# Nanobody mutations at the surface of a GDSL-like lipase

The target was the lipase/acylhydrolase with GDSL-like motif from Desulfosporosinus sp. BG.

Target sequence: MRSILSLNDLAKEDQFKVRLDSYLGNLKQTMKVLRSTNPNSIVIFLGLYNPYEKASNVEDIRLLNEWNYNTQQVVEEDGKGIFIPTYDLLKFNLGQYIAKDGLHPNSAGYQALANRVSKSVETIITNS

Starting nanobody, numbered sequentially along its chain: EVQLVESGGGLVQAGGSLRLSCVASGITFSLGNMAWYRQPPGNERDWVATIFLPLTNAADSVKGRFTVSRDNAKNTLYLQMNSLEPEDTATYYCWDILFDIWGQGTLVTVSS

Predicted structure:
Amino acid sequence: MRSILSLNDLAKEDQFKVRLDSYLGNLKQTMKVLRSTNPNSIVIFLGLYNPYEKASNVEDIRLLNEWNYNTQQVVEEDGKGIFIPTYDLLKFNLGQYIAKDGLHPNSAGYQALANRVSKSVETIITNS
Amino acid sequence: EVQLVESGGGLVQAGGSLRLSCVASGITFSLGNMAWYRQPPGNERDWVATIFLPLTNAADSVKGRFTVSRDNAKNTLYLQMNSLEPEDTATYYCWDILFDIWGQGTLVTVSS
């Protein structure tokens, strides 16, 4: 939620679209710069999880998923960008994975994320 | 409207295999990420495996035994389950992350 607007539905959706469009534009530019200076590097982008899932309404969840989907498309358009989802790992087990600040992963959460990243990298290296 | 329907569950002896299918219907089949979850009797849903092309990732408890795949031409997500153990007994759900849509689930029972 900290990265998702907490407004009424109409204003929330309008501000969401403006912020998403701006973010995607900046992400596209960032990917272009990275690729121009690193033509063969694999870029790994971690998606967003929702530490506030239990307090989120259906619209909040939809907006988060739309954000992840659109950022994934930008990352993958690069050709060597890999989007790694995180929302699915944490969705049902927030108490197990989220630290006491209610926002960041705890040790087990970071290990779950690291395991997914490690397996993704291993697969990429093996298949390249 | 997208609907997901799981099938392929049933009763199987330990060591056996099952292939679960999740057929998406509607005009939009997500080309993004899809996942399998399971809910053992009396427990919370547990993540099983996610496909996020070109990659897949599976939980440590099923790594090497379960493989997620999909056939976009058939709008179908698969879960190949091998070397089944009694602790794999659960209702298995597929999930379209983009639309936050779940199927109704298919029951897998693994007897010893």

All structures and outcomes described here were computed, and none was tested by experiment.

## CDR2 and the surface around target D88

Trial 1 combined three binder mutations: N to K at position 33, T to I at position 50 and F to Y at position 52. Together they were predicted to destabilize the complex severely. Binder N33 had hydrogen-bonded to target Q72, T50 had bonded to target D88 and R116, and F52 had rested on target I84, P85 and R116. The variant could not be placed reliably, and no single mutation could be blamed.

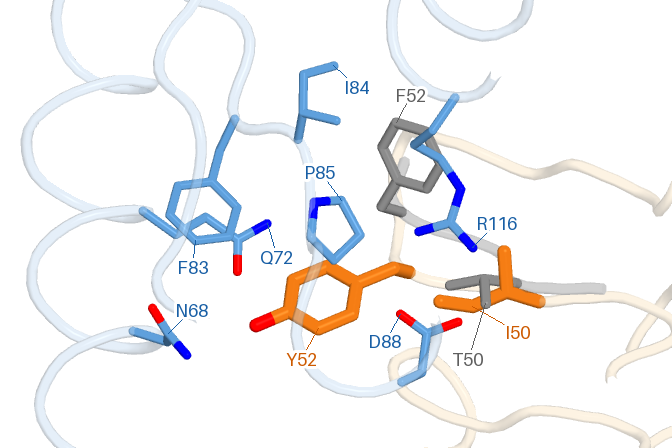
Binder F to Y at position 52 and T to I at position 50, with old side chains gray, new ones orange, and target residues including Q72, P85, D88 and R116 blue. Each close-up shows one of several predicted models, with close polar atoms joined by dashes; some don't hold up in repeat predictions, and the text doesn't count them.

Trial 2 changed F to Y at position 52, L to M at position 55, N to Y at position 57 and I to V at position 97. The set was predicted to be helpful and became the best design so far. Binder Y52 used its added hydroxyl to bond with target Q72 and E76. Y57 exchanged a hydrogen bond to target R116 for one to S120 and lay against target P85, R116 and K119. M55 kept the leucine's partners, while V97 kept a backbone bond to target N65 but lost contact with target D88. The new bonds and broader packing may have outweighed the losses, which included binder T50's bond to target R116.

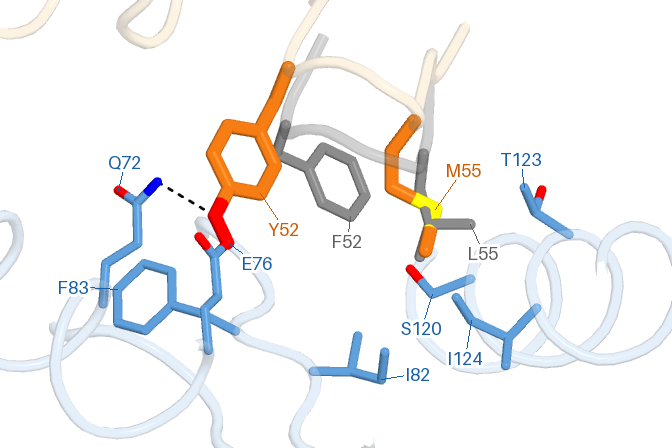
Binder F to Y at position 52 and L to M at position 55, with target Q72, E76, S120 and T123.

In trial 3, N to L at position 33, Y to F at position 57 and V to I at position 97 were predicted to be very harmful. Binder L33 settled against target P85, and I97 regained target D88. However, F57 lacked the hydroxyl that had bonded to target S120, and binder W102 lost contact with target K91. The missing bond was a plausible cause, though it was not tested alone.

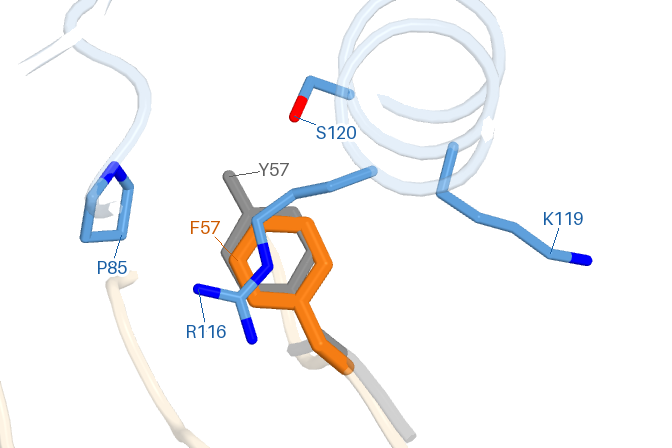
Binder Y to F at position 57, with target P85, R116, K119 and S120.

Trial 4 introduced T to K at position 50, P to Q at position 54 and M to Y at position 55, and was predicted to destabilize the complex greatly. Binder T50 had bonded to target D88, M55 had covered target S120, T123 and I124, and P54 had no regular partner. No dependable arrangement emerged, so crowding by the larger side chains remained a guess.

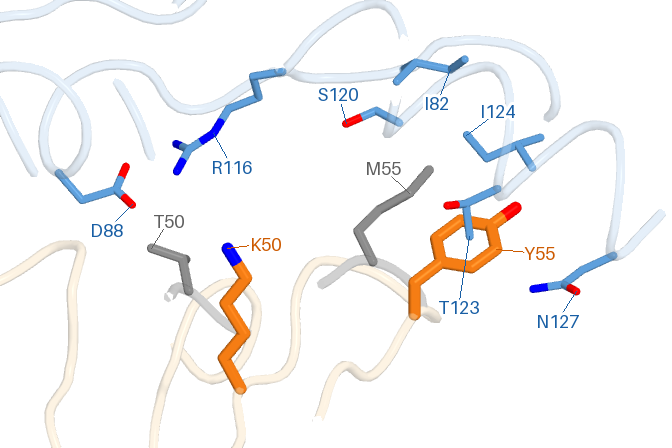
Binder M to Y at position 55 and T to K at position 50, with target D88, R116, T123 and I124.

Trial 5 tested T to H at position 50 alone, and this was predicted to be very harmful. The small threonine had both touched and hydrogen-bonded to target D88, whereas the histidine variant had no convincing placement. The site probably had little room for a larger side chain, which would also fit trials 1 and 4.

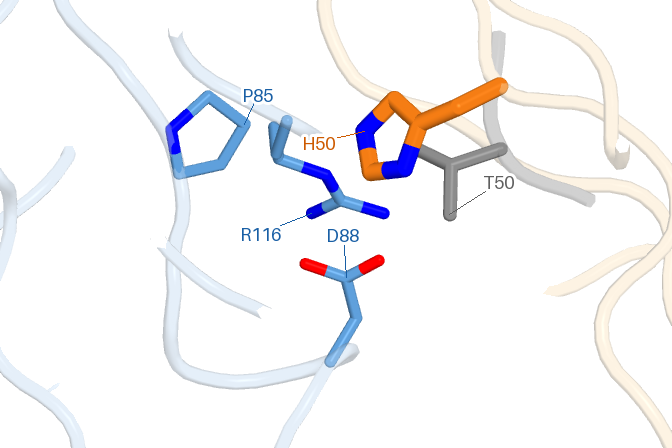
Binder T to H at position 50, with target P85, D88 and R116.

## The three loops and the interface rim

Trial 6, D to N at position 100, was predicted to stabilize the complex and was carried forward. Binder D100 had touched target I61 and formed a salt bridge with target K91, while neutral N100 kept only the I61 contact. The salt bridge thus appeared dispensable, although the contacts did not explain the gain.

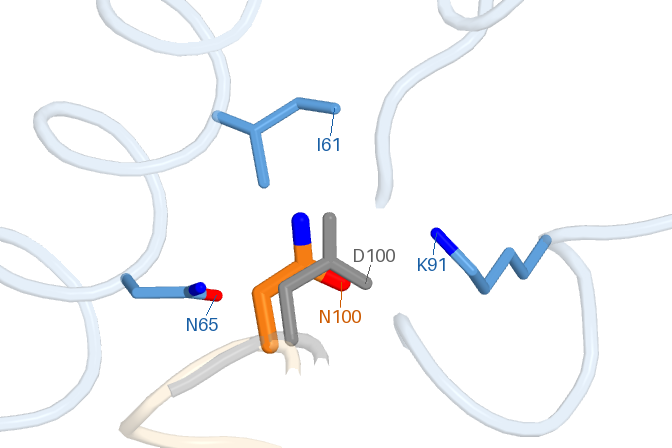
Binder D to N at position 100, with target I61, N65 and K91.

In trial 7, G to I at position 32 was predicted to be harmless but offered no advantage, so it was not kept. Neither residue made lasting contact with the target. Elsewhere, binder Y37 regained packing against target D88, to little apparent effect.

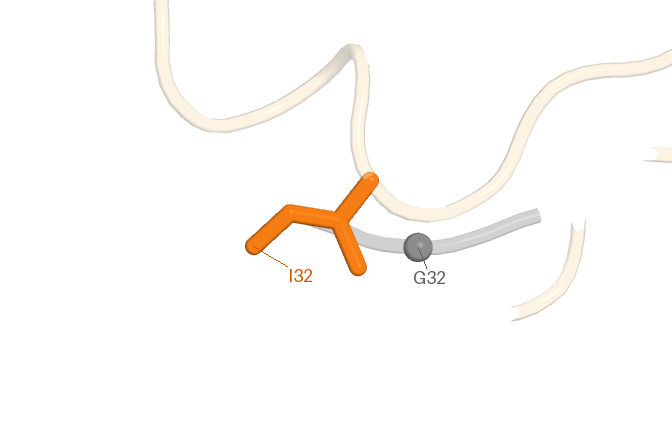
Binder G to I at position 32, with no target residue near enough to show.

Trial 8 changed L to F at position 31, N to R at position 33, T to A at position 50 and Y to W at position 52. The combination was predicted to destabilize the complex severely. Binder L31 and N33 had made little or no contact, but T50 and Y52 had bonded to target D88 and E76, respectively. Both hydroxyls were removed, but without a reliable structure the four effects could not be separated.

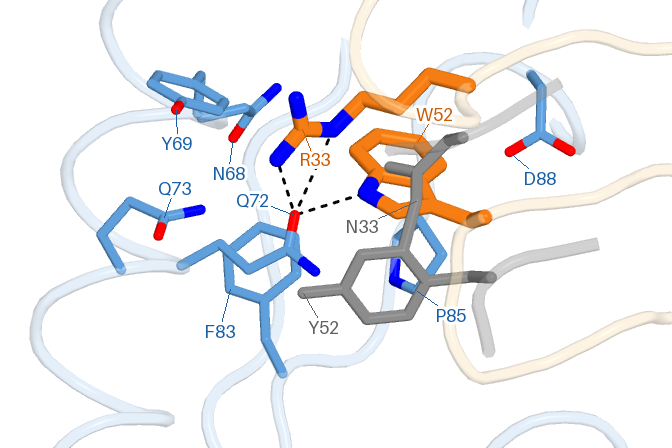
Binder Y to W at position 52 and N to R at position 33, with target Y69, Q72, F83 and P85.

P to K at position 54, in trial 9, was predicted to be harmful. Neither side chain engaged the target consistently, so the contacts offered no explanation. Proline restricts the backbone and may have helped CDR2 hold its shape.

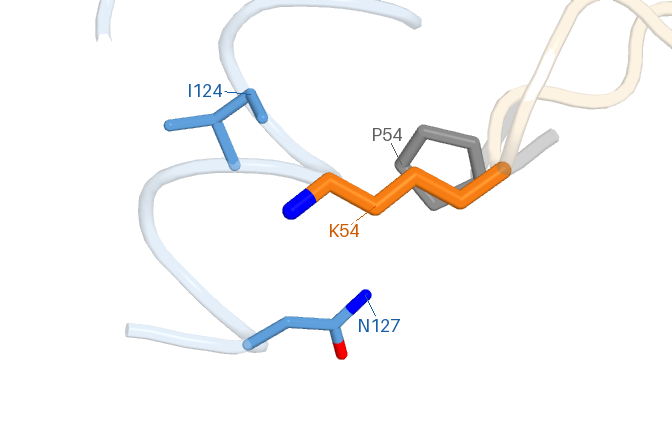
Binder P to K at position 54, with target I124 and N127.

Trial 10 brought together G to I at position 32, N to L at position 33 and L to F at position 98. They were predicted to stabilize the complex, and all three entered the best design so far. Two previously idle binder positions found partners, with I32 on target Y69 and L33 on target P85. F98 spread across target N68, Y69 and Q72, where leucine had reached only Y69. Binder P54 and V97 also picked up target T123 and D88, respectively. Since I32 alone had made no difference, the hydrophobic side chains may have worked as a group.

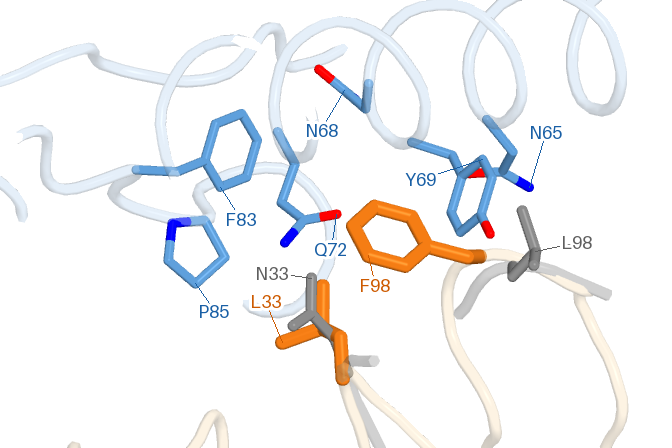
Binder L to F at position 98 and N to L at position 33, with target N68, Y69, Q72 and P85.

## CDR2 positions 52 and 57

Trial 11 changed Y to R at position 57 and was predicted to be very harmful. The tyrosine had lain along target P85, R116 and K119 while bonding to S120. The arginine variant could not be positioned with confidence, perhaps because its positive charge was repelled by target R116 and K119.

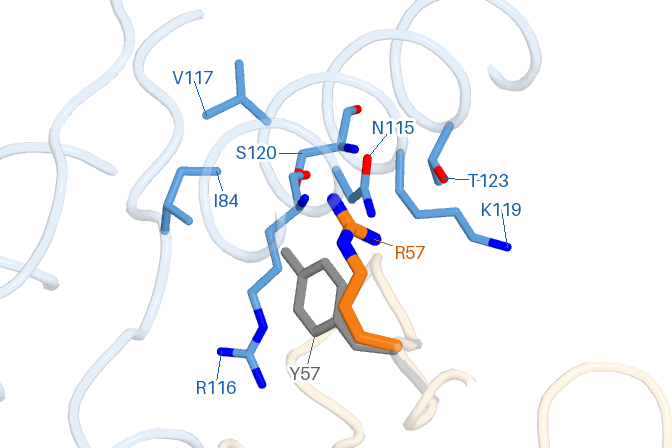
Binder Y to R at position 57, overlaid on the earlier design's pose, with target R116, K119 and S120.

In trial 12, Y to M at position 52 was predicted to leave stability about the same, and tyrosine stayed. Methionine gave up the hydrogen bonds to target Q72 and E76 and the contact with P85, yet still fitted against Q72 and F83. This suggested that packing mattered more here than the hydroxyl did.

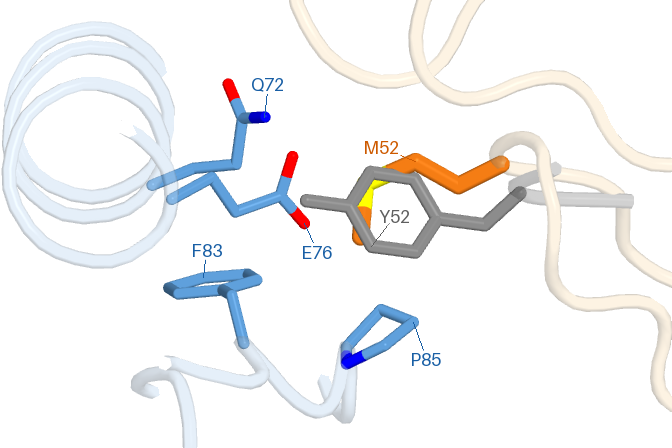
Binder Y to M at position 52, with target Q72, E76, F83 and P85.

Trial 13, Y to W at position 57, was predicted to be harmless, with no gain to carry forward. Tryptophan covered the same target P85, R116 and K119, and replaced the bond to S120 with one to the R116 backbone. Either ring seemed adequate, possibly because both could donate a hydrogen bond.

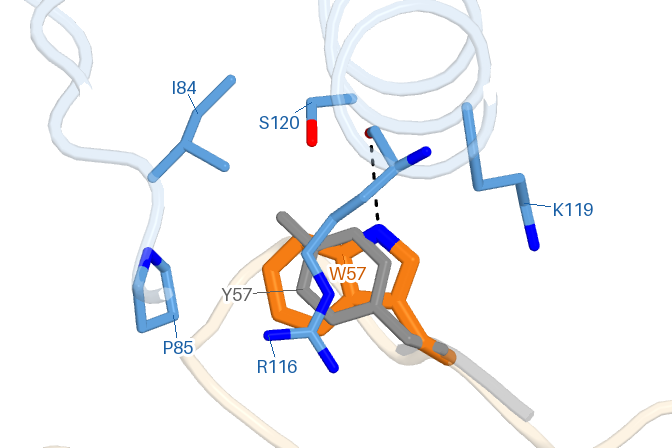
Binder Y to W at position 57, with target P85, R116, K119 and S120.

Y to K at position 52, in trial 14, was predicted to destabilize the complex greatly. The nanobody adopted a different pose, in which K52 bonded to the backbone of target P51 and G102 and formed a salt bridge with target E53. These new contacts did not make up for the move. Given that methionine had been tolerated, the original site by target Q72 and F83 probably disfavored burying a charge.

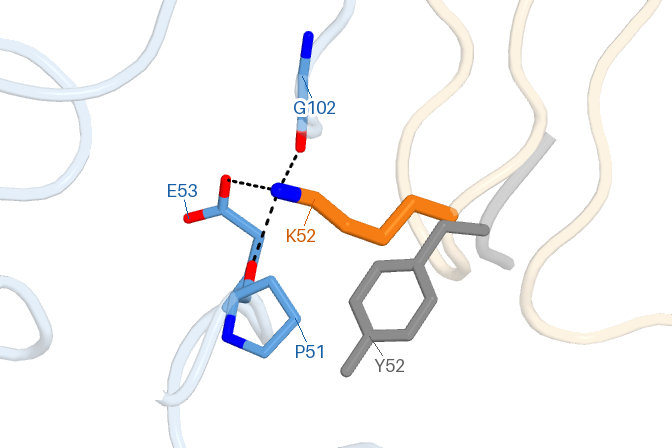
Binder Y to K at position 52, with the old binder overlaid on the new pose beside target P51, E53 and G102.

## CDR3 and the patch around target Y69

Trial 15 changed F to R at position 99, which was predicted to be helpful and was kept. Neither residue had a steady target partner, but binder R45, through its backbone, and D46 gained hydrogen bonds to target N93. The benefit was presumably indirect, perhaps through a small shift in how the framework sat.

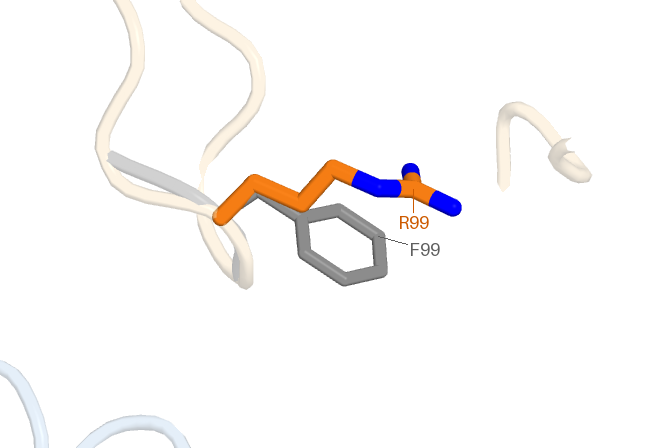
Binder F to R at position 99, with no target residue near enough to show.

Trial 16 combined Y to F at position 57, W to Y at position 95 and V to A at position 97, and was predicted to be very harmful. Binder F57 touched target S120 but could not bond to it. Y95 reached only target K91, where tryptophan had also covered Y87 and D88. A97 kept its backbone bond but traded target D88 for Y87, and binder F98 slipped off target N68 and Q72. Any of these losses could have contributed.

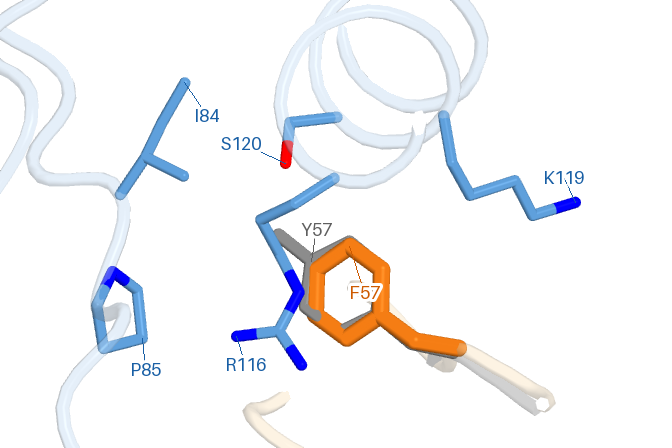
Binder Y to F at position 57, with target I84, P85, R116, K119 and S120.

In trial 17, W to Q at position 95 alone was predicted to destabilize the complex severely. The broad indole had spanned target Y87, D88 and K91, whereas glutamine only grazed K91. Binder R45 also lost its bond to target N93. As in trial 16, a smaller side chain seemed unable to fill this space.

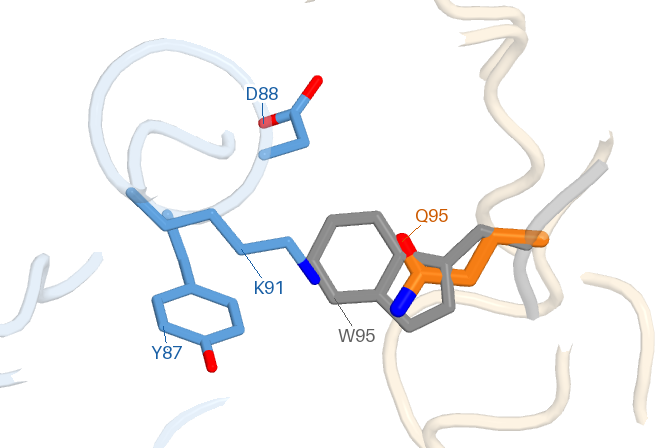
Binder W to Q at position 95, with target Y87, D88 and K91.

Trial 18, I to D at position 32, was predicted to be very harmful. Isoleucine had leaned on target Y69, while aspartate found no regular partner, and both framework bonds to target N93 disappeared. A short, charged side chain was probably a poor match for the aromatic ring.

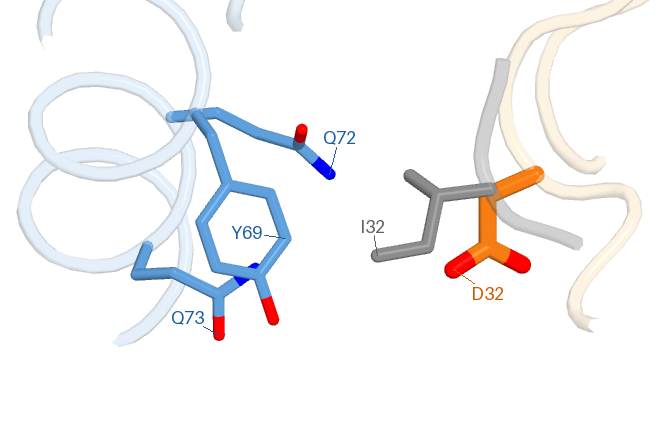
Binder I to D at position 32, with target Y69, Q72 and Q73.

Trial 19 reverted F to L at position 98 and was predicted to destabilize the complex greatly. Leucine made a backbone bond to target N65 but lost the ring's packing on N68, Y69 and Q72. Binder I32 also came away from target Y69, supporting the idea that positions 32 and 98 acted together.

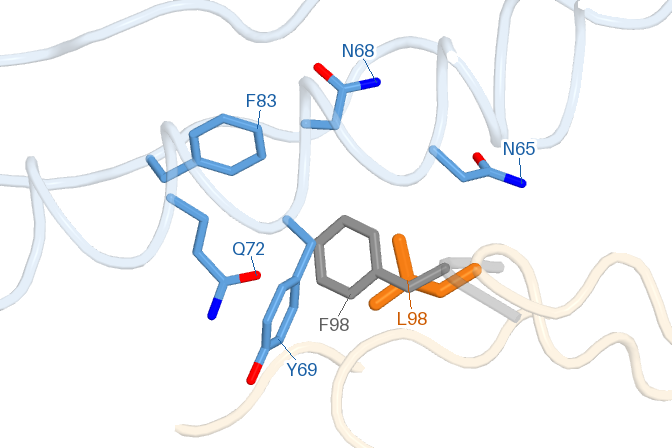
Binder F to L at position 98, with target N65, N68, Y69 and Q72.

## The whole interface

The overall best design came from trial 15. Its interface was modelled with confidence, and its complex was predicted to be far more stable than the starting one. It carried Y52, M55, Y57 and V97 from trial 2, N100 from trial 6, I32, L33 and F98 from trial 10, and R99 from trial 15.

Final sequence: EVQLVESGGGLVQAGGSLRLSCVASGITFSLILMAWYRQPPGNERDWVATIYLPMTYAADSVKGRFTVSRDNAKNTLYLQMNSLEPEDTATYYCWDVFRNIWGQGTLVTVSS

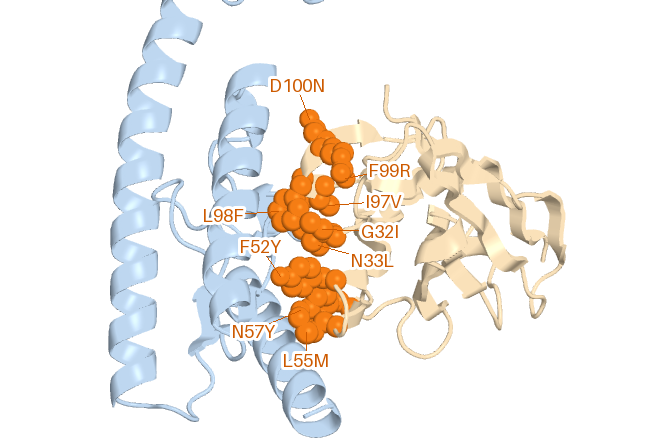
The final complex, with the target pale blue, the binder pale orange and side chains that differ from the start as orange spheres.

The predictions favored broad hydrophobic coverage, with tryptophan at binder position 95 over target Y87, D88 and K91, and phenylalanine at 98 joining isoleucine at 32 on target Y69. In CDR2, they favored a small threonine at 50 bonded to target D88, an uncharged tyrosine or methionine at 52 against target Q72 and F83, and an aromatic hydrogen-bond donor at 57 beside target R116 and K119. Asparagine was preferred to aspartate at 100, and arginine to phenylalanine at 99. Binder Y37, R45, D46, W47 and W102 met the target loop from D88 to N93, but were never varied.

The predictions argued against positive charge at binder positions 52 and 57, aspartate at 32, added bulk at 50, lysine in place of P54, and smaller side chains at 95 or 98.